# An antibody Fv against an Actinomycetaceae NTP pyrophosphohydrolase

A loop glutamate, flanked by an arginine and a proline, is the most distinctive residue of this site on an NTP pyrophosphohydrolase from Actinomycetaceae. The starting antibody Fv meets it with a cluster of polar side chains. All structures and outcomes here come from computation, so they are plausible predictions that no measurement has verified.

Target sequence: MTVEIRVTHEDNSYEQYAVAREPVADPEAWTTVSWDNGGAEPFTIQVHPEEVFTGEQAVPVFRAYIEDGTLPPADLLRRLDI

Starting design: VH: DVQLQESGPGLVKPSQSLSLTCSVTGYSITSFSSWNWIRQFPGNKLEWMGYITSSGNTYYNPSLKNRVSITRDTSKNQFFLKLNSVTAEDTARYYCTRETLTDSYWGQGTLVTVSA VL: DIVMTQSQKFMSTSVGDRVSITCKASQNVGHNVAWYQQKPGQSPKLLIYSASNRATGVPDRFTGSGSGTDFTLTINNMKSEDLADYFCQQSNSLPYTFGAGTKLELK

In silico complex, binder last:
């Protein structure tokens, strides 16, 4: 699975980030994450290997956000330009 | 409130090892943050030394040429710095920090002097 | 390593003025620049993250701008409590690196 975070500001602007478990070692290394939703082709995205989580690995990220309002450190966030 | 406090010897002899403890209160060091050591030299230059992640993996500044190690004891909520083979050039104020995207928490720092 | 250059070591200013401190990265760091304030006898304090966003509790007279290699911290309506050293820092790639700092002085 992957984890994304949106930061929204008072003027309604926002930044969106992909979260990494560990610092990205090679910024040119990409992997494909896909899932079958019953359609003709699976949904796919490209992320860095460090941006792929197991369910157990994602729990600390969600716990920090939900319980404490804590966002990941900057080097574990990749800004998504959309 | 999250608080970080550095502790350890303030004087270390050349060629010995520098060992520091960061004691953290108000937040678990296993929570998703980065836990850093940063030093400030005379003349105010800042150098990031390395960090330990919430999962326990470590990343170091290559400028320290493998002299540095960072470890933790999650049961005491502490993380540690060890710097081997010190010289007078390692004299600095040493800080431990917790980083999130929007916040940075610093200890008060501890002065370590390397002198014969 | 990415070198962060603050070309002005000292800047003199007056209360009420607008001050701009510059920082240049040796390679493209995107938006991954933070600004820190350090007052005498204190630890550094985060002012700006992601080049342009104020950290928690930072007054709106502090603004950050830039992307890529050229970054600016601007202080509008300079106050005497803003007397400090200011450091830029990149987090685009390890190791993190800091600029050498700019000291603000009141005349």
């Amino acid at each position: 699975m992957t984890v994304e975070i949106r930061v929204t500001h008072e003027d309604n602007s926002y930044e969106q980030y992909a979260v990494a478990r560990e610092p990205v070692a090679d910024p040119e290394a990409w992997t494909t994450v896909s899932w079958d939703n019953g359609g003709a082709e699976p949904f796919t995205i490209q992320v860095h290997p460090e941006e792929v989580f197991t369910g157990e690995q994602a729990v600390p990220v969600f716990r920090a956000y939900i319980e404490d309002g804590t966002l990941p450190p900057a080097d574990l966030l990749r800004r998504l330009d959309i | 409130d999250v608080q970080l406090q550095e502790s350890g010897p303030g004087l270390v002899k050349p060629s010995q090892s520098l060992s520091l403890t960061c004691s953290v209160t108000g937040y678990s060091i296993t929570s998703f943050s980065s836990w850093n050591w940063i030093r400030q030299f005379p003349g105010n230059k800042l150098e990031w030394m390395g960090y330990i992640t919430s999962s326990g993996n470590t990343y170091y500044n290559p400028s320290l040429k493998n002299r540095v190690s960072i470890t933790r004891d999650t049961s005491k909520n502490q993380f540690f710095l060890k710097l081997n083979s010190v010289t007078a050039e390692d004299t600095a104020r040493y800080y431990c920090t917790r980083e999130t995207l929007t916040d940075s928490y610093w200890g008060q720092g501890t002065l370590v002097t390397v002198s014969a | 390593d990415i070198v962060m250059t603050q070309s002005q070591k000292f800047m003199s200013t007056s209360v009420g003025d607008r001050v701009s401190i510059t920082c240049k990265a040796s390679q493209n760091v995107g938006h991954n620049v933070a600004w820190y304030q350090q007052k005498p006898g204190q630890s550094p304090k985060l002012l700006i993250y992601s080049a342009s966003n104020r950290a928690t509790g930072v007054p709106d007279r502090f603004t950050g701008s830039g992307s890529g290699t050229d970054f600016t911290l601007t202080i509008n309506n300079m106050k005497s409590e803003d007397l400090a050293d200011y450091f830029c820092q990149q987090s685009n790639s390890l190791p993190y690196t800091f600029g050498a700092g700019t000291k603000l002085e009141l005349k």

Numbering is sequential along each chain and follows no antibody scheme. Binder residues are marked heavy or light, and all others belong to the target.

At the start, heavy CDR-H2 hydrogen-bonds to the glutamate, Glu22. Heavy Phe32 and heavy Leu101 lie against nonpolar patches on either side of the Pro72–Pro73 loop, while heavy Tyr51 and light Tyr96 hydrogen-bond to Asp75. Each design is built on, and compared with, the best so far, called the incumbent.

## Heavy T53A

When you put heavy T53A into the binder, predicted affinity holds. This CDR-H2 threonine only grazes Glu22, and alanine makes no lasting contact. Heavy Ser55 also loses its hydrogen bond to Glu22, heavy Tyr51 leaves Pro23 and heavy Phe32 leaves Val19, apparently at little cost. The incumbent stays.

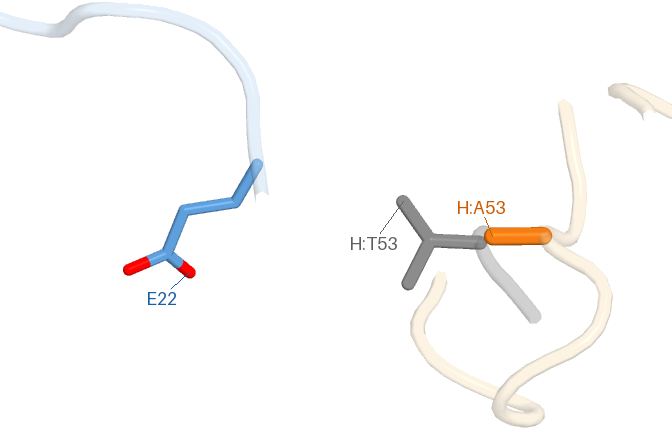
Heavy T53A beside Glu22, with the old side chain gray, the new one orange and target residues blue. Here and below, any dashes link polar atoms that lie close in one sampled model; the text follows the consensus of the predictions, so the two can differ.

## Heavy S34G

Carrying heavy S34G, the binder is expected to attach about as firmly. The CDR-H1 serine rests against Pro73, which glycine hardly reaches. That small contact seems dispensable, and the mutation is not kept.

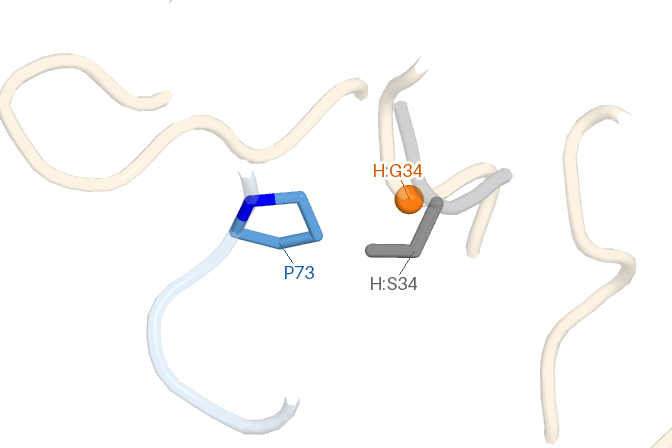
Heavy S34G beside Pro73.

## Heavy N57Y

The heavy N57Y variant is predicted to bind less tightly than the incumbent. The CDR-H2 asparagine lies against Glu22 and hydrogen-bonds to it. Losing that bond may matter in this background, but the tyrosine variant has no reliable pose to show why. It is dropped.

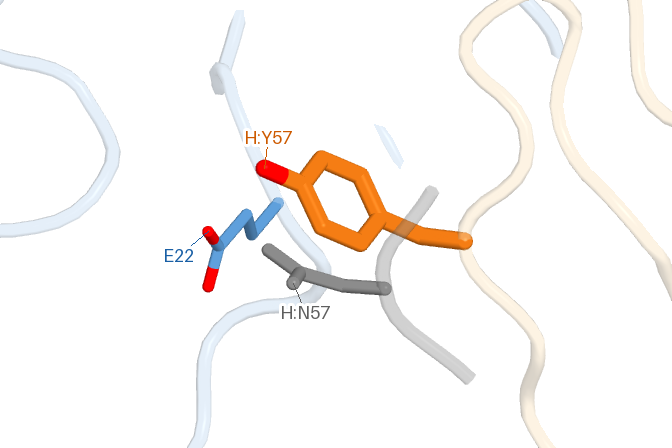
Heavy N57Y beside Glu22.

## Heavy S33H, heavy T100I and light L94Y

In brief, the prediction for heavy S33H, heavy T100I and light L94Y is much worse. In the incumbent, heavy Ser33 brushes Thr70 and Pro73, heavy Thr100 rests on Thr70, and light Leu94 covers Pro23. Every replacement is larger, so crowding is possible, but the complex cannot be modelled with confidence and no single mutation can be blamed. None is kept.

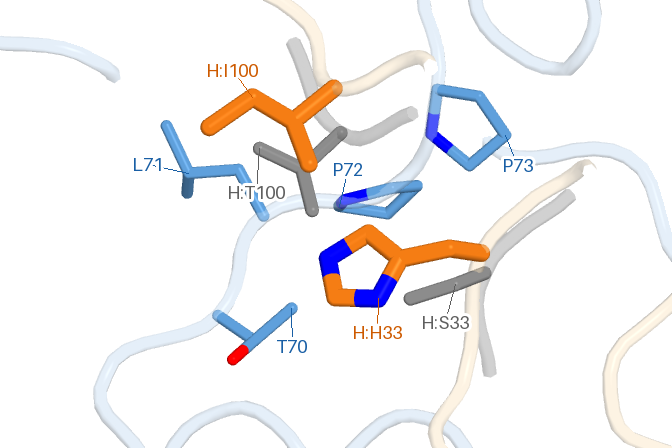
Heavy T100I and S33H near Thr70, Leu71, Pro72 and Pro73.

## Light Y96F

With light Y96F introduced, predicted affinity rises. The CDR-L3 tyrosine both lies against Asp75 and hydrogen-bonds to it, whereas phenylalanine keeps only the packing. Since heavy Tyr51 also bonds to Asp75, a second hydroxyl may not repay the cost of shedding its water. This design becomes the incumbent.

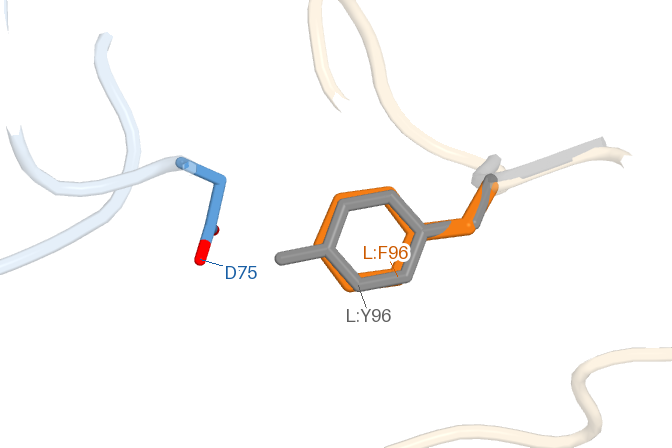
Light Y96F beside Asp75.

## Heavy T53S

Heavy T53S likely leaves complex formation unaffected. In the current incumbent the threonine hydrogen-bonds to Glu22, while serine makes only glancing contact. Elsewhere, light Asn53 gains a hydrogen bond to His9. Together with the alanine result, this suggests that heavy position 53 contributes little. Threonine stays.

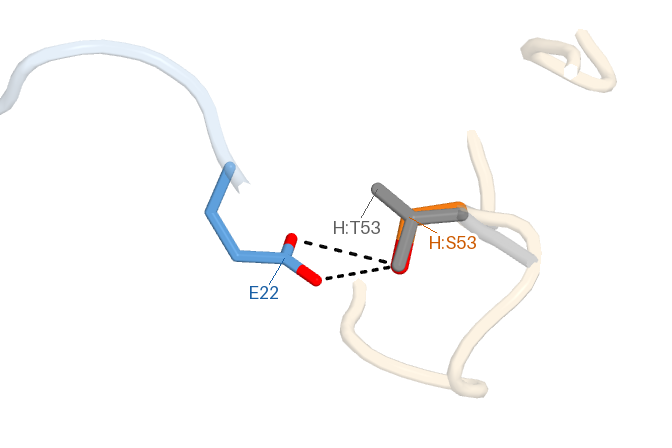
Heavy T53S beside Glu22.

## Light H31A

Put light H31A into the binder and computed affinity is essentially unchanged. The CDR-L1 histidine leans on Arg79, and alanine has no persistent contact with the target. That contact appears to be peripheral, and the incumbent stands.

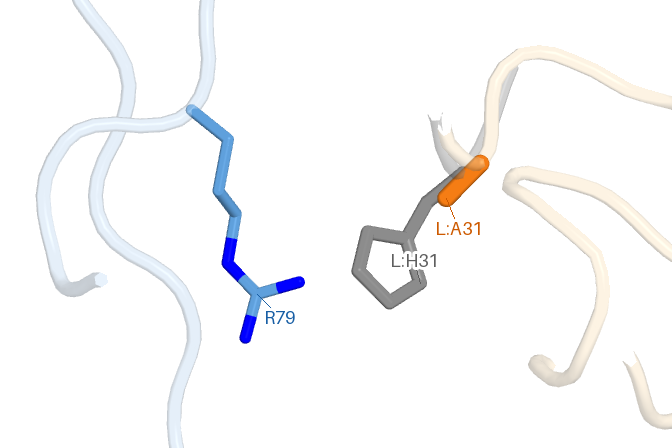
Light H31A beside Arg79.

## Heavy Y59N, light S91P and light L94I

Carrying heavy Y59N, light S91P and light L94I, the binder is expected to attach far less firmly. Heavy Tyr59, in CDR-H2, hydrogen-bonds to Glu22 and covers both it and Pro23, but the shorter asparagine only skims Pro23. In CDR-L3, light Pro91 settles against Ala74, which serine merely brushed, and light Ile94 keeps the contact with Pro23.

Heavy Ser55 also loses Glu22, heavy Tyr51 loses Pro23 and heavy Phe32 loses Val19, though the same losses were tolerated with heavy T53A. The missing tyrosine is therefore a reasonable suspect, but this design does not isolate it. All three mutations are dropped.

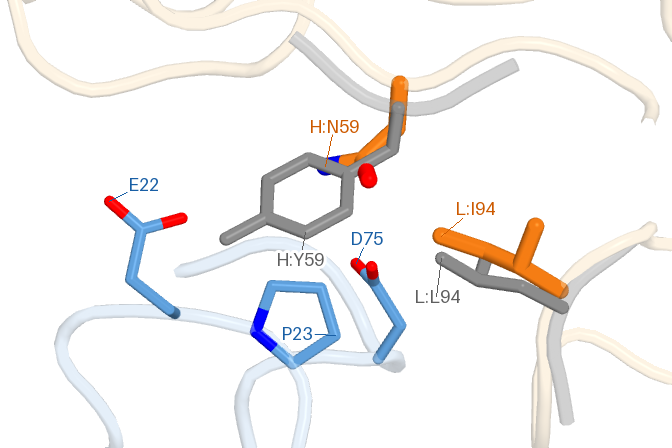
Heavy Y59N and light L94I near Glu22, Pro23 and Asp75.

## Heavy L101S

The heavy L101S variant is modelled as binding less tightly than the incumbent. This CDR-H3 leucine nestles among Tyr17, Leu71, Ala74 and Leu77, and its backbone hydrogen-bonds to that of Pro72. Serine keeps the backbone bond and adds another to the Pro72 backbone, but of the packing partners it retains only Ala74.

Heavy Thr102 picks up Leu71, while heavy Arg98 loses its bond to Thr70 and light-chain contacts with Arg79 and His9 fall away. An extra hydrogen bond seems a poor substitute for covering this hydrophobic patch. Leucine stays.

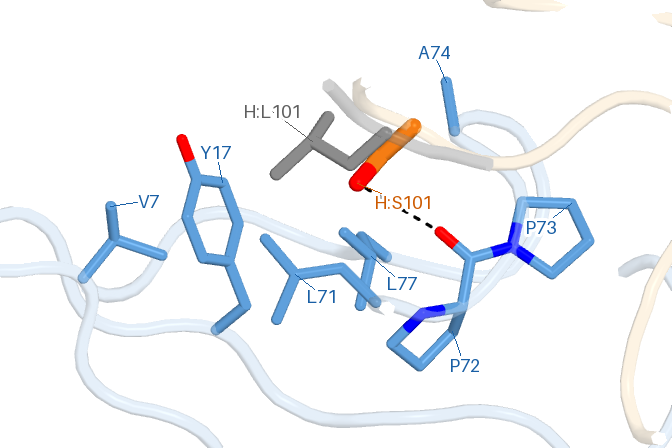
Heavy L101S among Val7, Tyr17, Leu71, Pro72, Pro73, Ala74 and Leu77.

## Light Y49R

In a word, the prediction for light Y49R is worse. This framework tyrosine lightly touches Val7 and His9, and arginine instead grazes Ala74. Such faint contacts do not explain the decline, and the mutation is discarded.

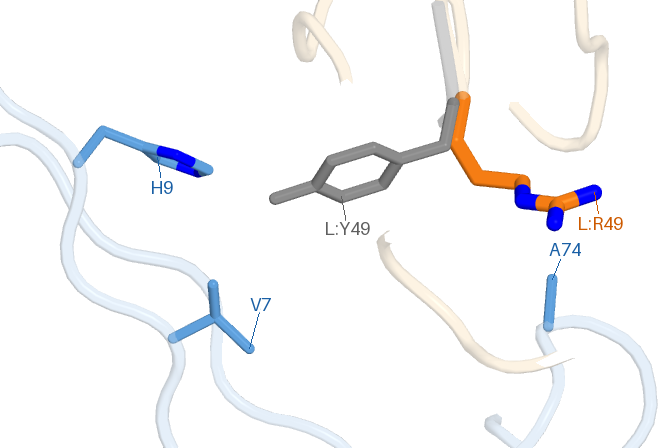
Light Y49R near Val7, His9 and Ala74.

## Heavy Y59R

With heavy Y59R introduced, predicted affinity falls steeply. The tyrosine offers a hydroxyl to Glu22 and a ring to Pro23. Arginine might in principle pair with the glutamate, yet no dependable pose emerges. This single mutation suggests that positive charge cannot replace the tyrosine's fit, and the incumbent stays.

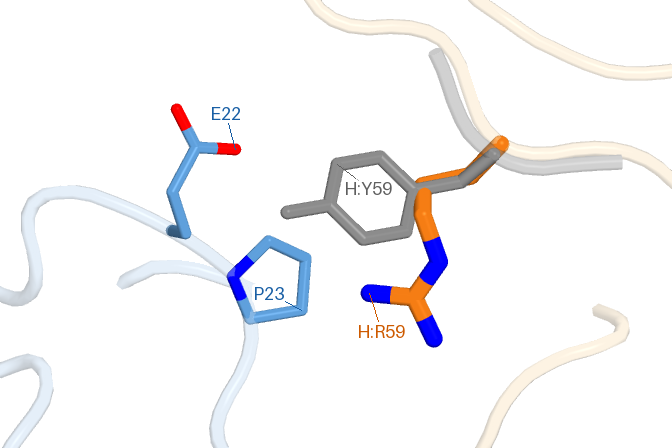
Heavy Y59R beside Glu22 and Pro23.

## Heavy Y27K, S34T and T100G

Together, heavy Y27K, S34T and T100G likely favor complex formation. In CDR-H1, heavy Lys27 gives up the tyrosine's hydrogen bonds to Asp68 and Thr70 but stays against Asp68, bringing a complementary charge. Heavy Thr34 rests on Pro73 as serine did. In CDR-H3, heavy Gly100 gives up the packing against Thr70 and only skirts Leu71, Pro72 and Pro73.

Heavy Leu101 gains a backbone hydrogen bond to Leu71, heavy Phe32 reaches Arg21, and heavy Arg98 trades its bond to Thr70 for packing. Glycine may let the two backbones approach more closely, although the credit cannot be divided. All three mutations enter the new incumbent.

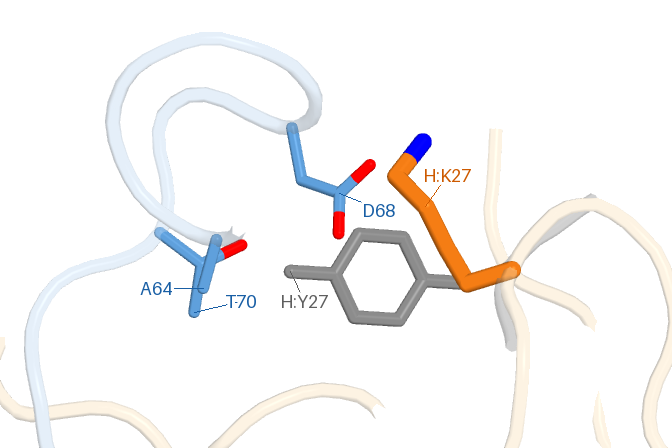
Heavy Y27K near Ala64, Asp68 and Thr70.

## Heavy S31N, heavy N57Y and light S91H

When you put heavy S31N, heavy N57Y and light S91H into the binder, predicted affinity holds. Heavy Asn31, in CDR-H1, hydrogen-bonds to Arg63 and Asp68, where serine only brushed Ala64 and Asp68. Heavy Tyr57 lies against Glu22 without the asparagine's bond, and light His91 meets Ala74.

Heavy Phe32 gains Pro73 and heavy Arg98 bonds to Thr70 again, but heavy Leu101 loses its backbone bond to Leu71. Gains and losses may cancel, and tyrosine at heavy position 57 is evidently tolerable in this company. The incumbent is unchanged.

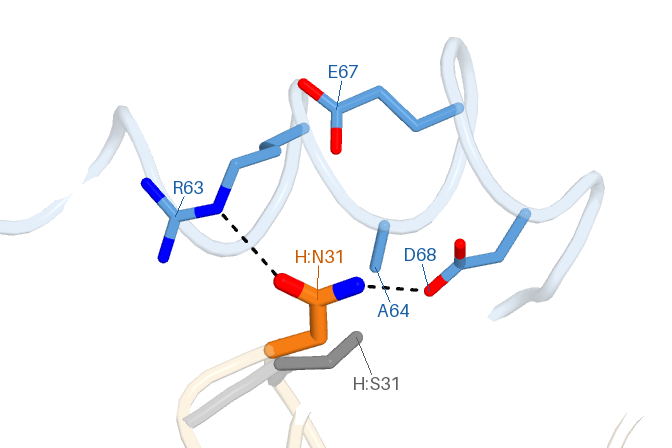
Heavy S31N near Arg63, Ala64, Glu67 and Asp68.

## Heavy E99Y, heavy G100N and light S91F

Carrying heavy E99Y, heavy G100N and light S91F, the binder is expected to attach less firmly. Each new side chain packs where the old residue scarcely reached: heavy Tyr99 against Pro73, heavy Asn100 against Thr70 and Leu71, and light Phe91 against Ala74. Heavy Phe32 also gains Pro73.

However, heavy Leu101 loses its backbone bond to Leu71, heavy Arg98 leaves Thr70, and light Ser50 loses its bond to Tyr17. The added bulk may displace more useful contacts. None of the mutations is kept.

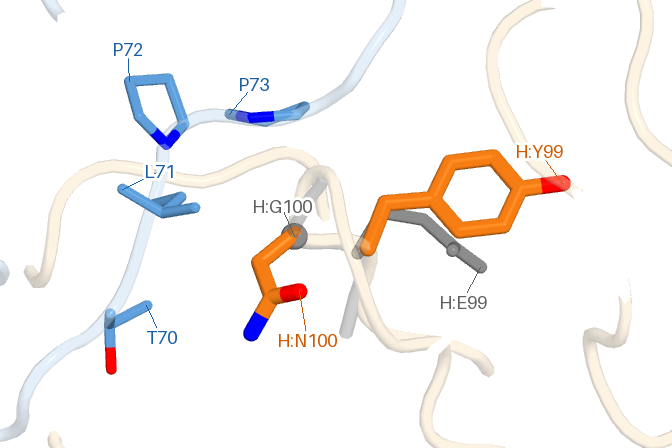
Heavy G100N and E99Y near Thr70, Leu71, Pro72 and Pro73.

## Heavy Y59L, G100I and T102V

The variant with heavy Y59L, G100I and T102V is predicted to bind far less tightly than the incumbent. It removes the tyrosine serving Glu22 and Pro23, and puts branched nonpolar side chains at two CDR-H3 positions that only lightly touched the target around Leu71. With no trustworthy pose the cause is unresolved, though changes at heavy positions 59 and 100 both figure in earlier declines. The incumbent stays.

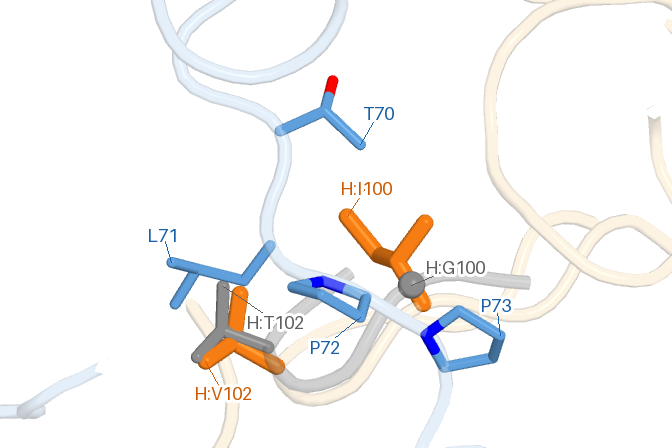
Heavy G100I and T102V near Thr70, Leu71, Pro72 and Pro73.

## Light F96L

In a word, the prediction for light F96L is better. Leucine lies against Asp75 as phenylalanine did. Light Ser91 now packs against Ala74 and Asp75, and heavy Arg98 recovers its hydrogen bond to Thr70. The smaller nonpolar side chain may let CDR-L3 sit closer. This design becomes the incumbent.

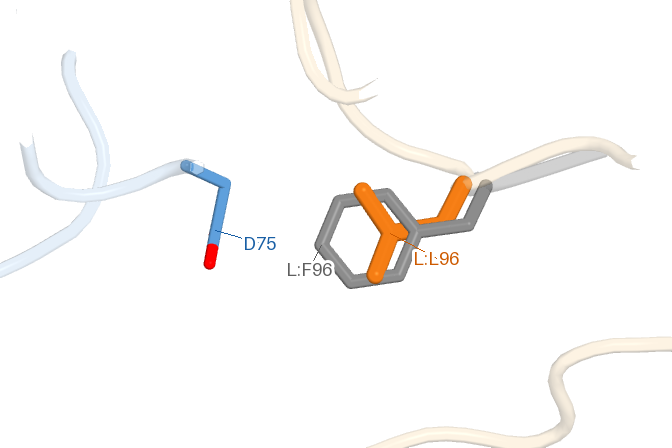
Light F96L beside Asp75.

## The resulting design

The best design carries heavy Y27K, S34T and T100G with light Y96L, reached through phenylalanine. It is predicted to bind far better than the start, with moderate confidence in the modelled interface. In that model, heavy Lys27 and heavy Arg98 both form salt bridges with Asp68.

Final sequence: VH: DVQLQESGPGLVKPSQSLSLTCSVTGKSITSFSTWNWIRQFPGNKLEWMGYITSSGNTYYNPSLKNRVSITRDTSKNQFFLKLNSVTAEDTARYYCTREGLTDSYWGQGTLVTVSA VL: DIVMTQSQKFMSTSVGDRVSITCKASQNVGHNVAWYQQKPGQSPKLLIYSASNRATGVPDRFTGSGSGTDFTLTINNMKSEDLADYFCQQSNSLPLTFGAGTKLELK

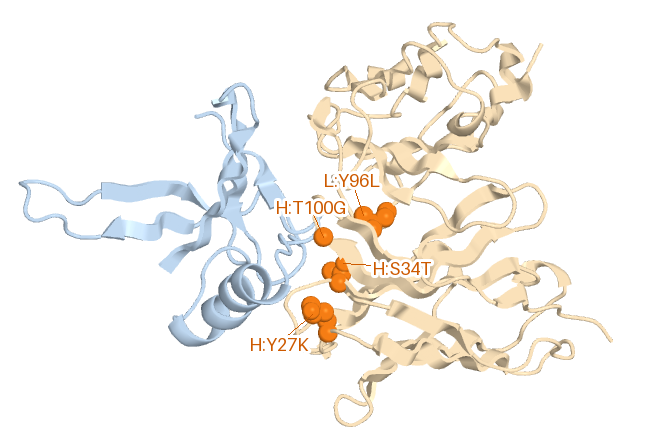
The whole final complex, with the target pale blue, the binder pale orange and side chains that differ from the start as orange spheres.

## What this target wants

The predictions favor tyrosine at heavy position 59, bonding to Glu22 and covering Pro23, and leucine at heavy 101, filling the patch of Tyr17, Leu71, Ala74 and Leu77. Heavy Phe32 covers the nonpolar surface around Pro60, Val61 and Leu76, though its importance is untested. Against Asp75, light 96 does best with a modest nonpolar side chain while heavy Tyr51 supplies the hydrogen bond. Lysine at heavy 27, threonine at heavy 34 and glycine at heavy 100 are favored as a set.

Heavy 53 and light 31 appear to tolerate small side chains, and the cost of replacing heavy Asn57 depends on context. The predictions argue against replacing heavy Tyr59, putting a small polar residue at heavy 101, or placing arginine at light 49. They also suggest caution with bulk at heavy 100, although that is only tested alongside other mutations.